# Shaping a minibinder against a ZU5 domain

A protein surface that mixes nonpolar side chains, polar backbone and charged loops poses a problem of exchange. Covering the nonpolar parts releases water profitably, but each polar group buried along the way needs a new partner. That was the problem at this site on a ZU5 domain-containing protein from the sea cucumber Holothuria leucospilota. Predictions supplied every structure and verdict here, and no affinity was measured.

The target sequence, possibly just one domain of the protein: MSSSVVSTKGGVLSIDETGVELHIPPNAFEAGIKEIEIDLRIIPYSSFGSSLSFEDHSTVMVEVKPNKLTLKRPASLFLPHCLKLKSTEHCEVRIFQSHHDAGEIPSWEDITQSVTYSLSESCCVIHLKKFCWIKYTVHGNEVLGKNIMLYVIGEQSDYDSEYVRVDVGYYPNLPGLNRVSNTSLKH

The starting minibinder, 89 residues long: SWERSVILKKRPGGWEVVQRFGGGPDDPKAPPEVLPIADRILARSLAQAQADLAEALRRGSSEETIREAEFRVLVLSAALNIVREEMAQ

Each design was made from, and compared with, the best one so far, called the reference. Changes always refer to binder residues.

## The binder's strands and helices

L8->Y + E68->D was computed to be neutral. It placed an aromatic ring on the first strand and shortened an acidic side chain on the second helix. Neither this design nor the starting one could be placed reliably on the target, so there were no contacts to compare. The start remained the reference.

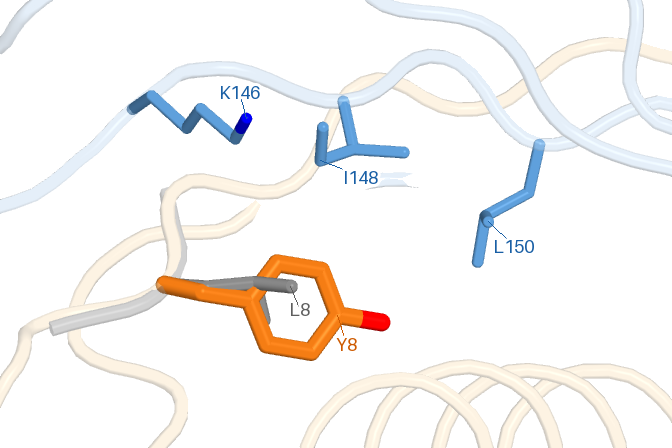
The L8->Y change with target K146, I148 and L150, showing the old side chain in gray, the new one in orange and target residues in blue. Throughout, dashed lines are the polar contacts of just the one model drawn; the description keeps to bonds found in a majority of the models.

R72->E, a charge reversal on the second helix, was computed to be unfavorable. The binding mode was uncertain with either residue, so the loss could not be traced to an interaction. Arginine stayed.

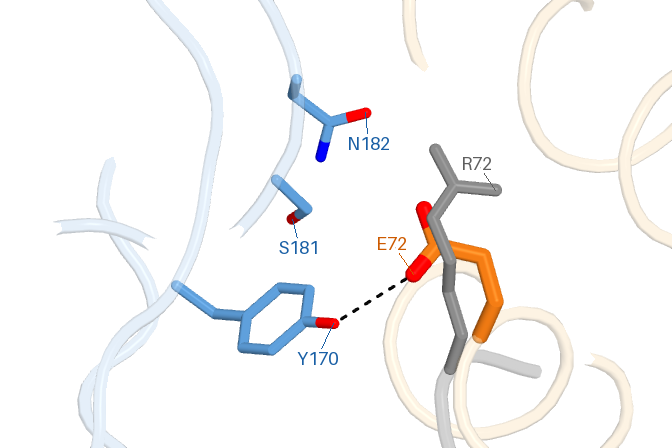
The R72->E change with target Y170, S181 and N182.

With L42->F, on the first helix, the computed result was essentially unchanged. Phenylalanine preserved the nonpolar character while adding bulk, but the binder still had no well-defined position on the target, and the change was set aside.

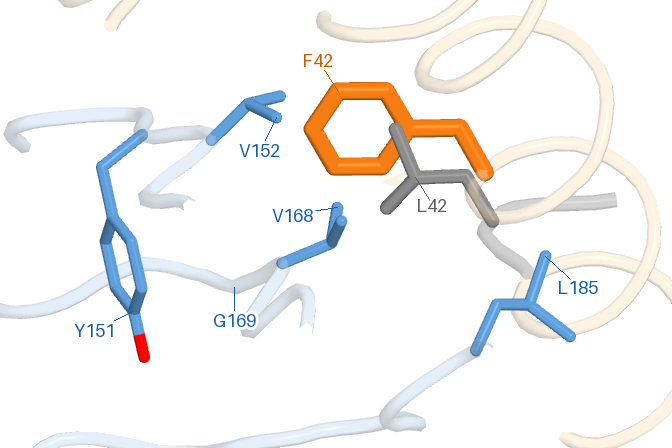
The L42->F change with target Y151, V152, V168 and L185.

E3->D + E64->Q came out as unfavorable in the calculation. One change shortened an acid on the first strand, and the other removed a charge from the second helix. With the docking still unresolved, no contact explained the result, and neither change could be blamed individually.

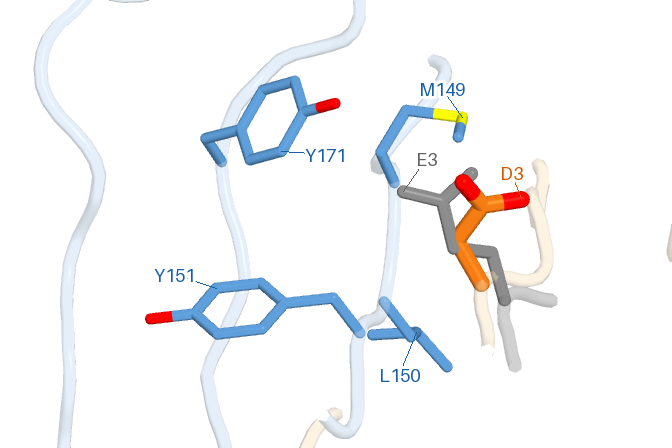
The E3->D change with target M149, L150, Y151 and Y171.

W15->V, on the second strand, was computed to be favorable and became the reference. The binder now took up a definable position, although V15 itself made no persistent contact with the target. The benefit was therefore probably indirect. Valine suits β-strands, and replacing the large indole may have helped the binder's own sheet adopt a shape that could dock.

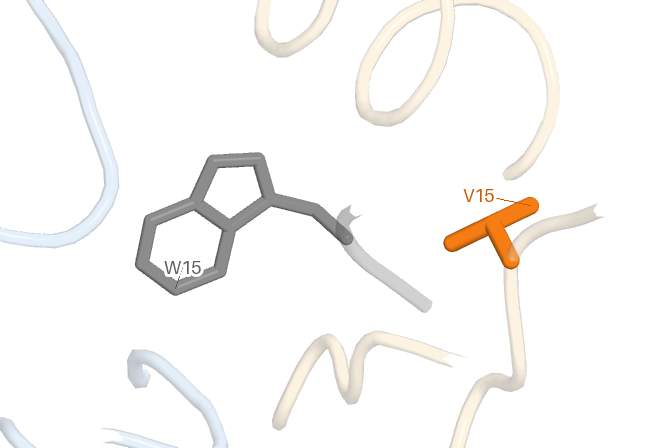
The W15->V change, with the old binder laid onto the new pose and no target residue near enough to draw.

## The acidic loop and the nonpolar strand face

The calculation found E68->R favorable. In the reference, this second-helix glutamate had rested against target S51, close to the like charge of target D56. Arginine kept the S51 contact, added a hydrogen bond to that residue's backbone and formed a salt bridge with D56. Turning repulsion into attraction was the likely benefit, something the earlier aspartate could not have offered. R68 was carried forward.

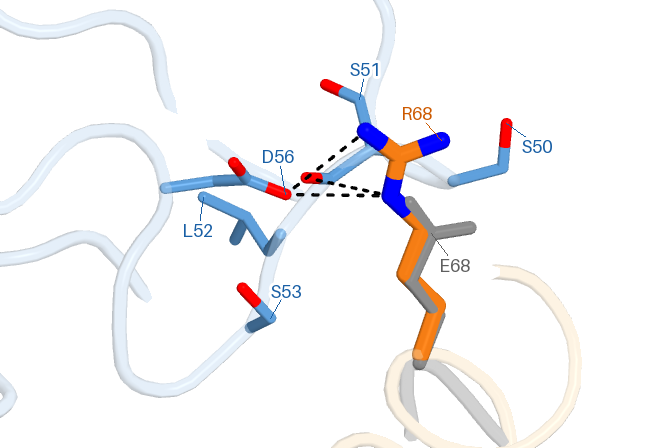
The E68->R change with target S51, L52, S53 and D56.

I41->R, on the first helix, was computed to be unfavorable. Isoleucine had packed against target V166 and V168, whereas arginine traded that packing for a hydrogen bond to the V166 backbone. Binder V34 also lost its contact with target V152, and binder R68 its hydrogen bond to target S51. The new polar interaction was apparently poor compensation for leaving the valines, and I41 was retained.

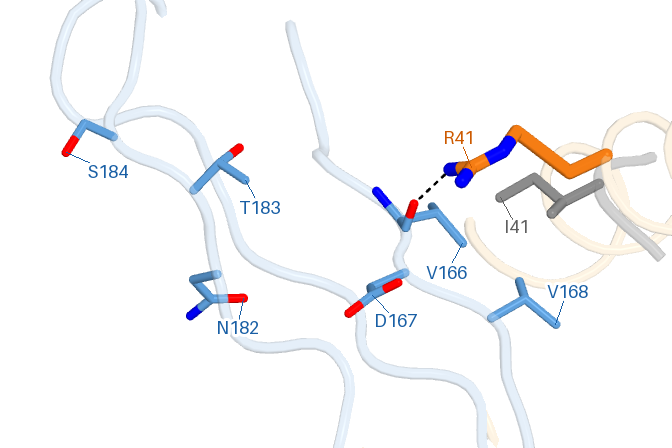
The I41->R change with target V166, D167 and V168.

## The first strand and its ends

For V6->A, the prediction was unfavorable. Valine had made a backbone hydrogen bond with target I148 while its side chain lay against target L150. With alanine the binder shifted, and the backbone at this position bonded to target V166 instead. Binder S5, V34 and I37 lost their contacts with target N147, V152 and V164, respectively. The branched side chain seemed to help hold the strand in place, and it was kept.

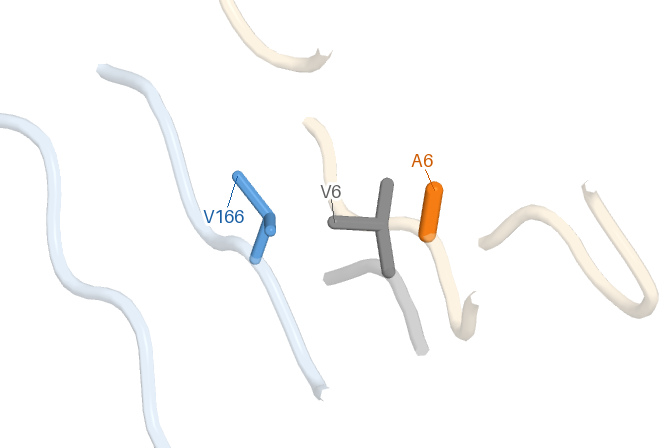
The V6->A change with target V166, the old binder laid onto the new pose.

K10->N, in the loop after that strand, was computed to be unfavorable and was dropped. Both residues packed against target F54, but only lysine made a backbone hydrogen bond with target L144. Binder F71 also came off target I148, and the hydrogen bond from R68 to target S51 disappeared. Since asparagine has the same backbone groups, the cause may have been an altered loop conformation.

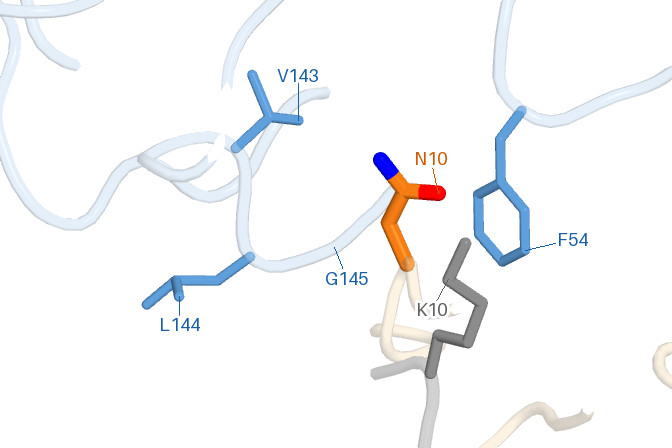
The K10->N change with target F54, V143, L144 and G145.

At the N-terminus, S1->P was computed to be favorable. Serine and proline both merely grazed target V152 and I153, and binder V34 lost its packing on V152, so the contacts did not account for the gain. Proline may have restrained the chain leading into the strand. This design became the reference.

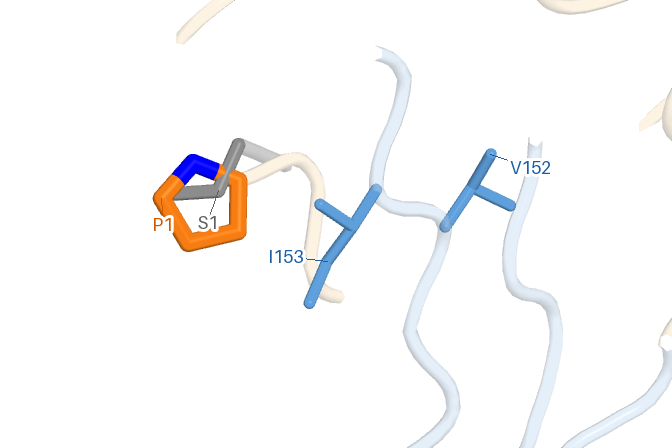
The S1->P change with target V152 and I153.

## The helix faces around target V168

L42->Y + L76->V gave an unfavorable computed result. L42 had packed against target V168. Tyrosine kept that contact, reached target V152 and hydrogen-bonded to the backbone of target Y151, but the binder sat in a different pose. On the second helix, valine lost the light contact that L76 had made with target Y170 and L185. Either change could have been responsible, and neither was kept.

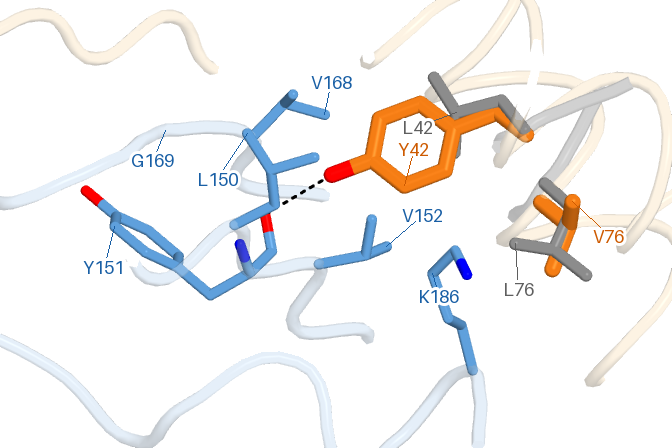
The L42->Y + L76->V changes with target Y151, V152 and V168, the old binder laid onto the new pose.

L42->S was computed to be strongly unfavorable. Where leucine had covered target V168, the small polar serine left a binder that could no longer be placed with confidence. This suggested a need for nonpolar bulk, so leucine stayed. Bulk alone was evidently no route to improvement, since phenylalanine had made no difference in the poorly defined starting complex.

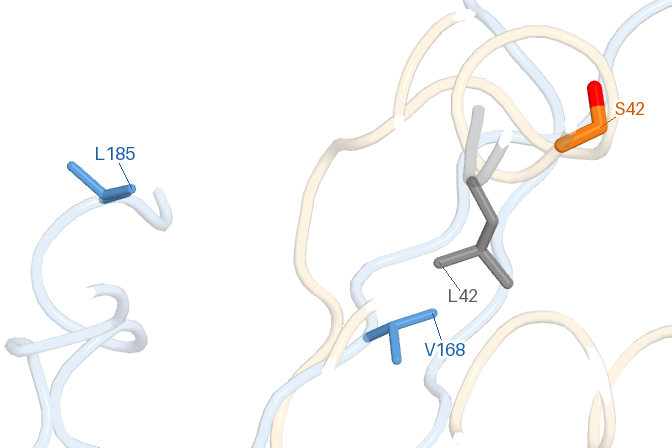
The L42->S change with target V168 and L185.

Next door, I41->Y was computed to be highly unfavorable. In this reference, isoleucine touched target V166, V168, L185 and H187, and tyrosine retained only V168 and L185. Hydrogen bonds from binder R68 to target S51 and from binder R72 to target Y170 were lost too. Taken with the arginine result, this pointed to a space suited to a compact aliphatic side chain. I41 was left in place.

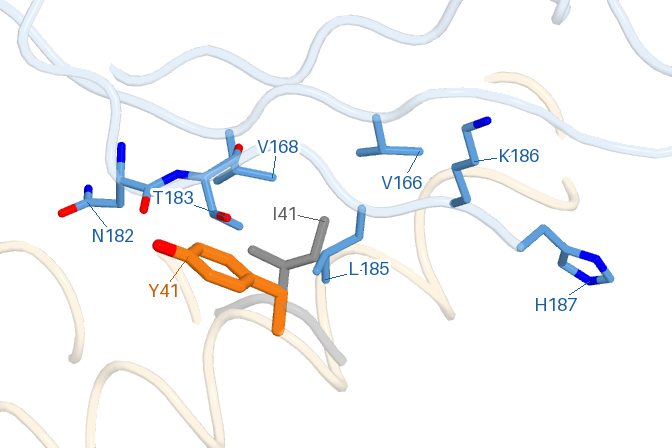
The I41->Y change with target V166, V168, L185 and H187.

## The margins of the interface

E3->Q + P31->D was computed to be favorable, and both changes entered the reference. Glutamine lay against target M149 and Y151 just as glutamate had, while loop position 31 made no lasting target contact with either residue. Binder W2 gained packing on Y151. A neutral amide may be cheaper to desolvate than a carboxylate beside these largely nonpolar residues, but the effects of the two changes could not be separated.

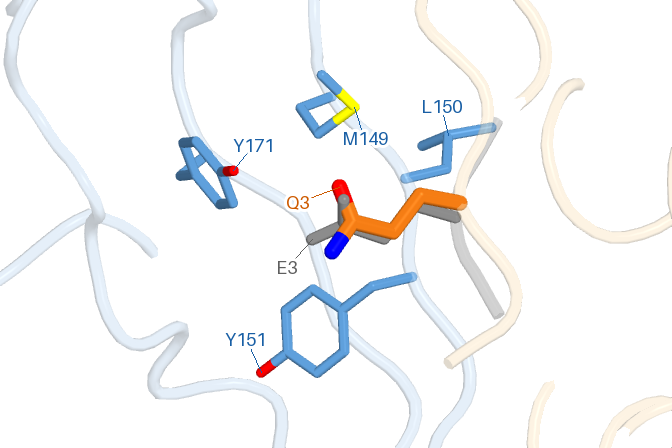
The E3->Q change with target M149, L150, Y151 and Y171.

The computed effect of R67->M, on the second helix, was strongly unfavorable. Both side chains only brushed target E55. Binder Q3 gained a hydrogen bond to target Y171, while binder I41 lost contact with target L185. These small differences hardly explained so large a drop. Arginine, which was retained, may have mattered for its longer-range attraction to the acidic loop.

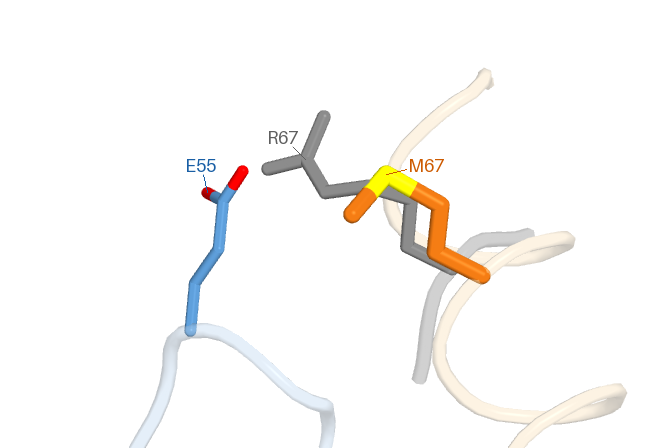
The R67->M change with target E55.

I37->V, which trimmed one carbon from a first-helix side chain, was computed to be unfavorable. Valine still packed on target V166 but touched K186 in place of H187, and binder W2 lost its packing on target Y151. Isoleucine's extra reach may have seated the helix better, and the reference stood.

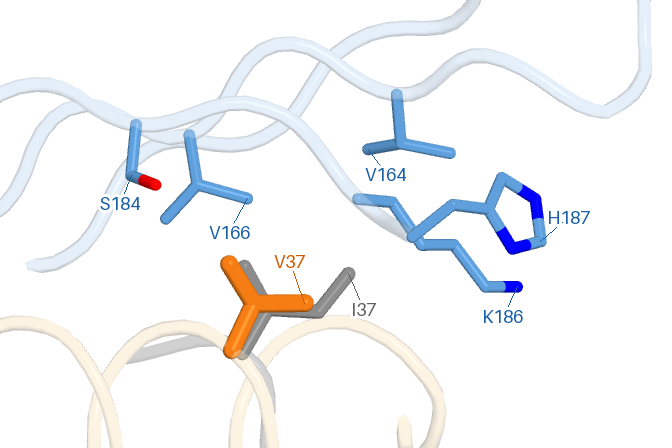
The I37->V change with target V166, K186 and H187.

Further along that helix, S45->D was computed to be very unfavorable and was discarded. Serine had made glancing contact with target L185, and aspartate made no consistent contact at all. So light a contact was unlikely to explain the loss. A charge beside a nonpolar patch, or aspartate's poor fit to helical structure, might have contributed.

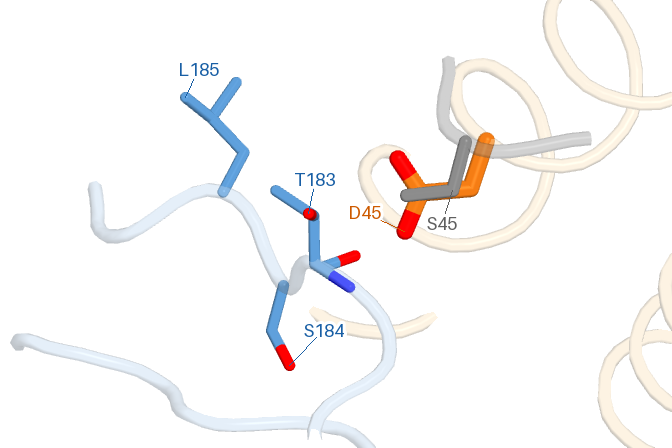
The S45->D change with target T183, S184 and L185.

K9->H + L74->V produced a strongly unfavorable prediction. On the first strand, lysine had skimmed target F54, L144 and G145, whereas histidine packed more fully on L144 and G145. On the second helix, valine gave up leucine's packing on F54. Binder V15 now touched F54 and binder Q3 hydrogen-bonded to target Y171, yet these gains did not rescue the design. Losing L74 was a plausible cause, though neither change was tested alone.

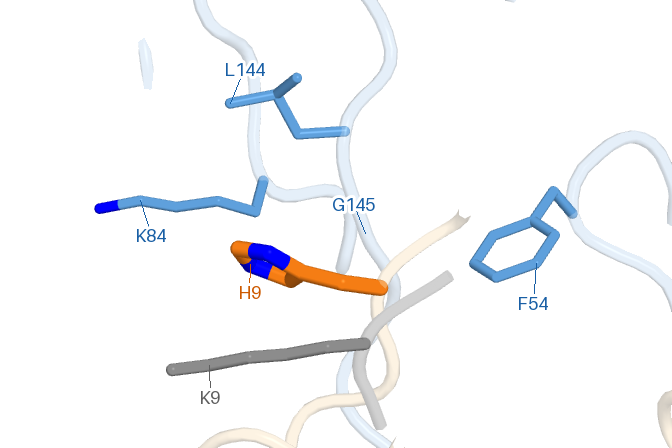
The K9->H change with target F54, K84, L144 and G145.

## The assembled interface

The best design carried S1->P + E3->Q + W15->V + P31->D + E68->R. It was computed to be far more favorable than the start, with a confidently predicted interface.

Its sequence: PWQRSVILKKRPGGVEVVQRFGGGPDDPKADPEVLPIADRILARSLAQAQADLAEALRRGSSEETIRRAEFRVLVLSAALNIVREEMAQ

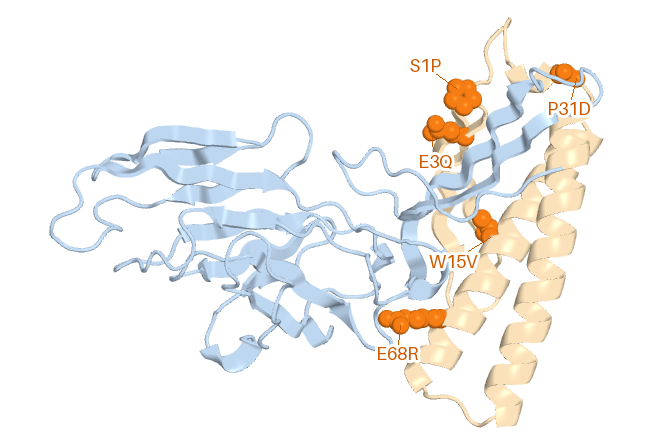
The whole final complex, with the target in pale blue, the binder in pale orange and the side chains that differ from the start as orange spheres.

The predictions favored a binder strand paired along the target's own strand. Binder W2, R4, V6, L8 and K10 made backbone hydrogen bonds with target V152, L150, I148, K146 and L144, respectively. Binder S5 added hydrogen bonds to target N147 and N173, and binder W2, Q3 and F21 covered the face bearing target M149 and Y151. Valine was preferred to alanine at position 6, and lysine to asparagine at position 10.

The helices supplied nonpolar cover. The predictions favored isoleucine at 37 and 41 and leucine at 42, over the patch formed by target V166, V168 and L185. Binder F71 lay against target L52, S53, F54, K146 and I148, with L74, V75 and A79 packing alongside, although none of these was changed in isolation. Near target E55 and D56, arginine was favored at both 67 and 68. Binder E64 remained close to D56, a possible repulsion that was never tested alone.

The predictions argued against shrinking the packing residues, putting arginine or tyrosine at 41, or placing an acid at 45 or 72. What they favored was a well-seated strand, closely fitted aliphatic side chains on the nonpolar patch, and positive charge facing the acidic loop.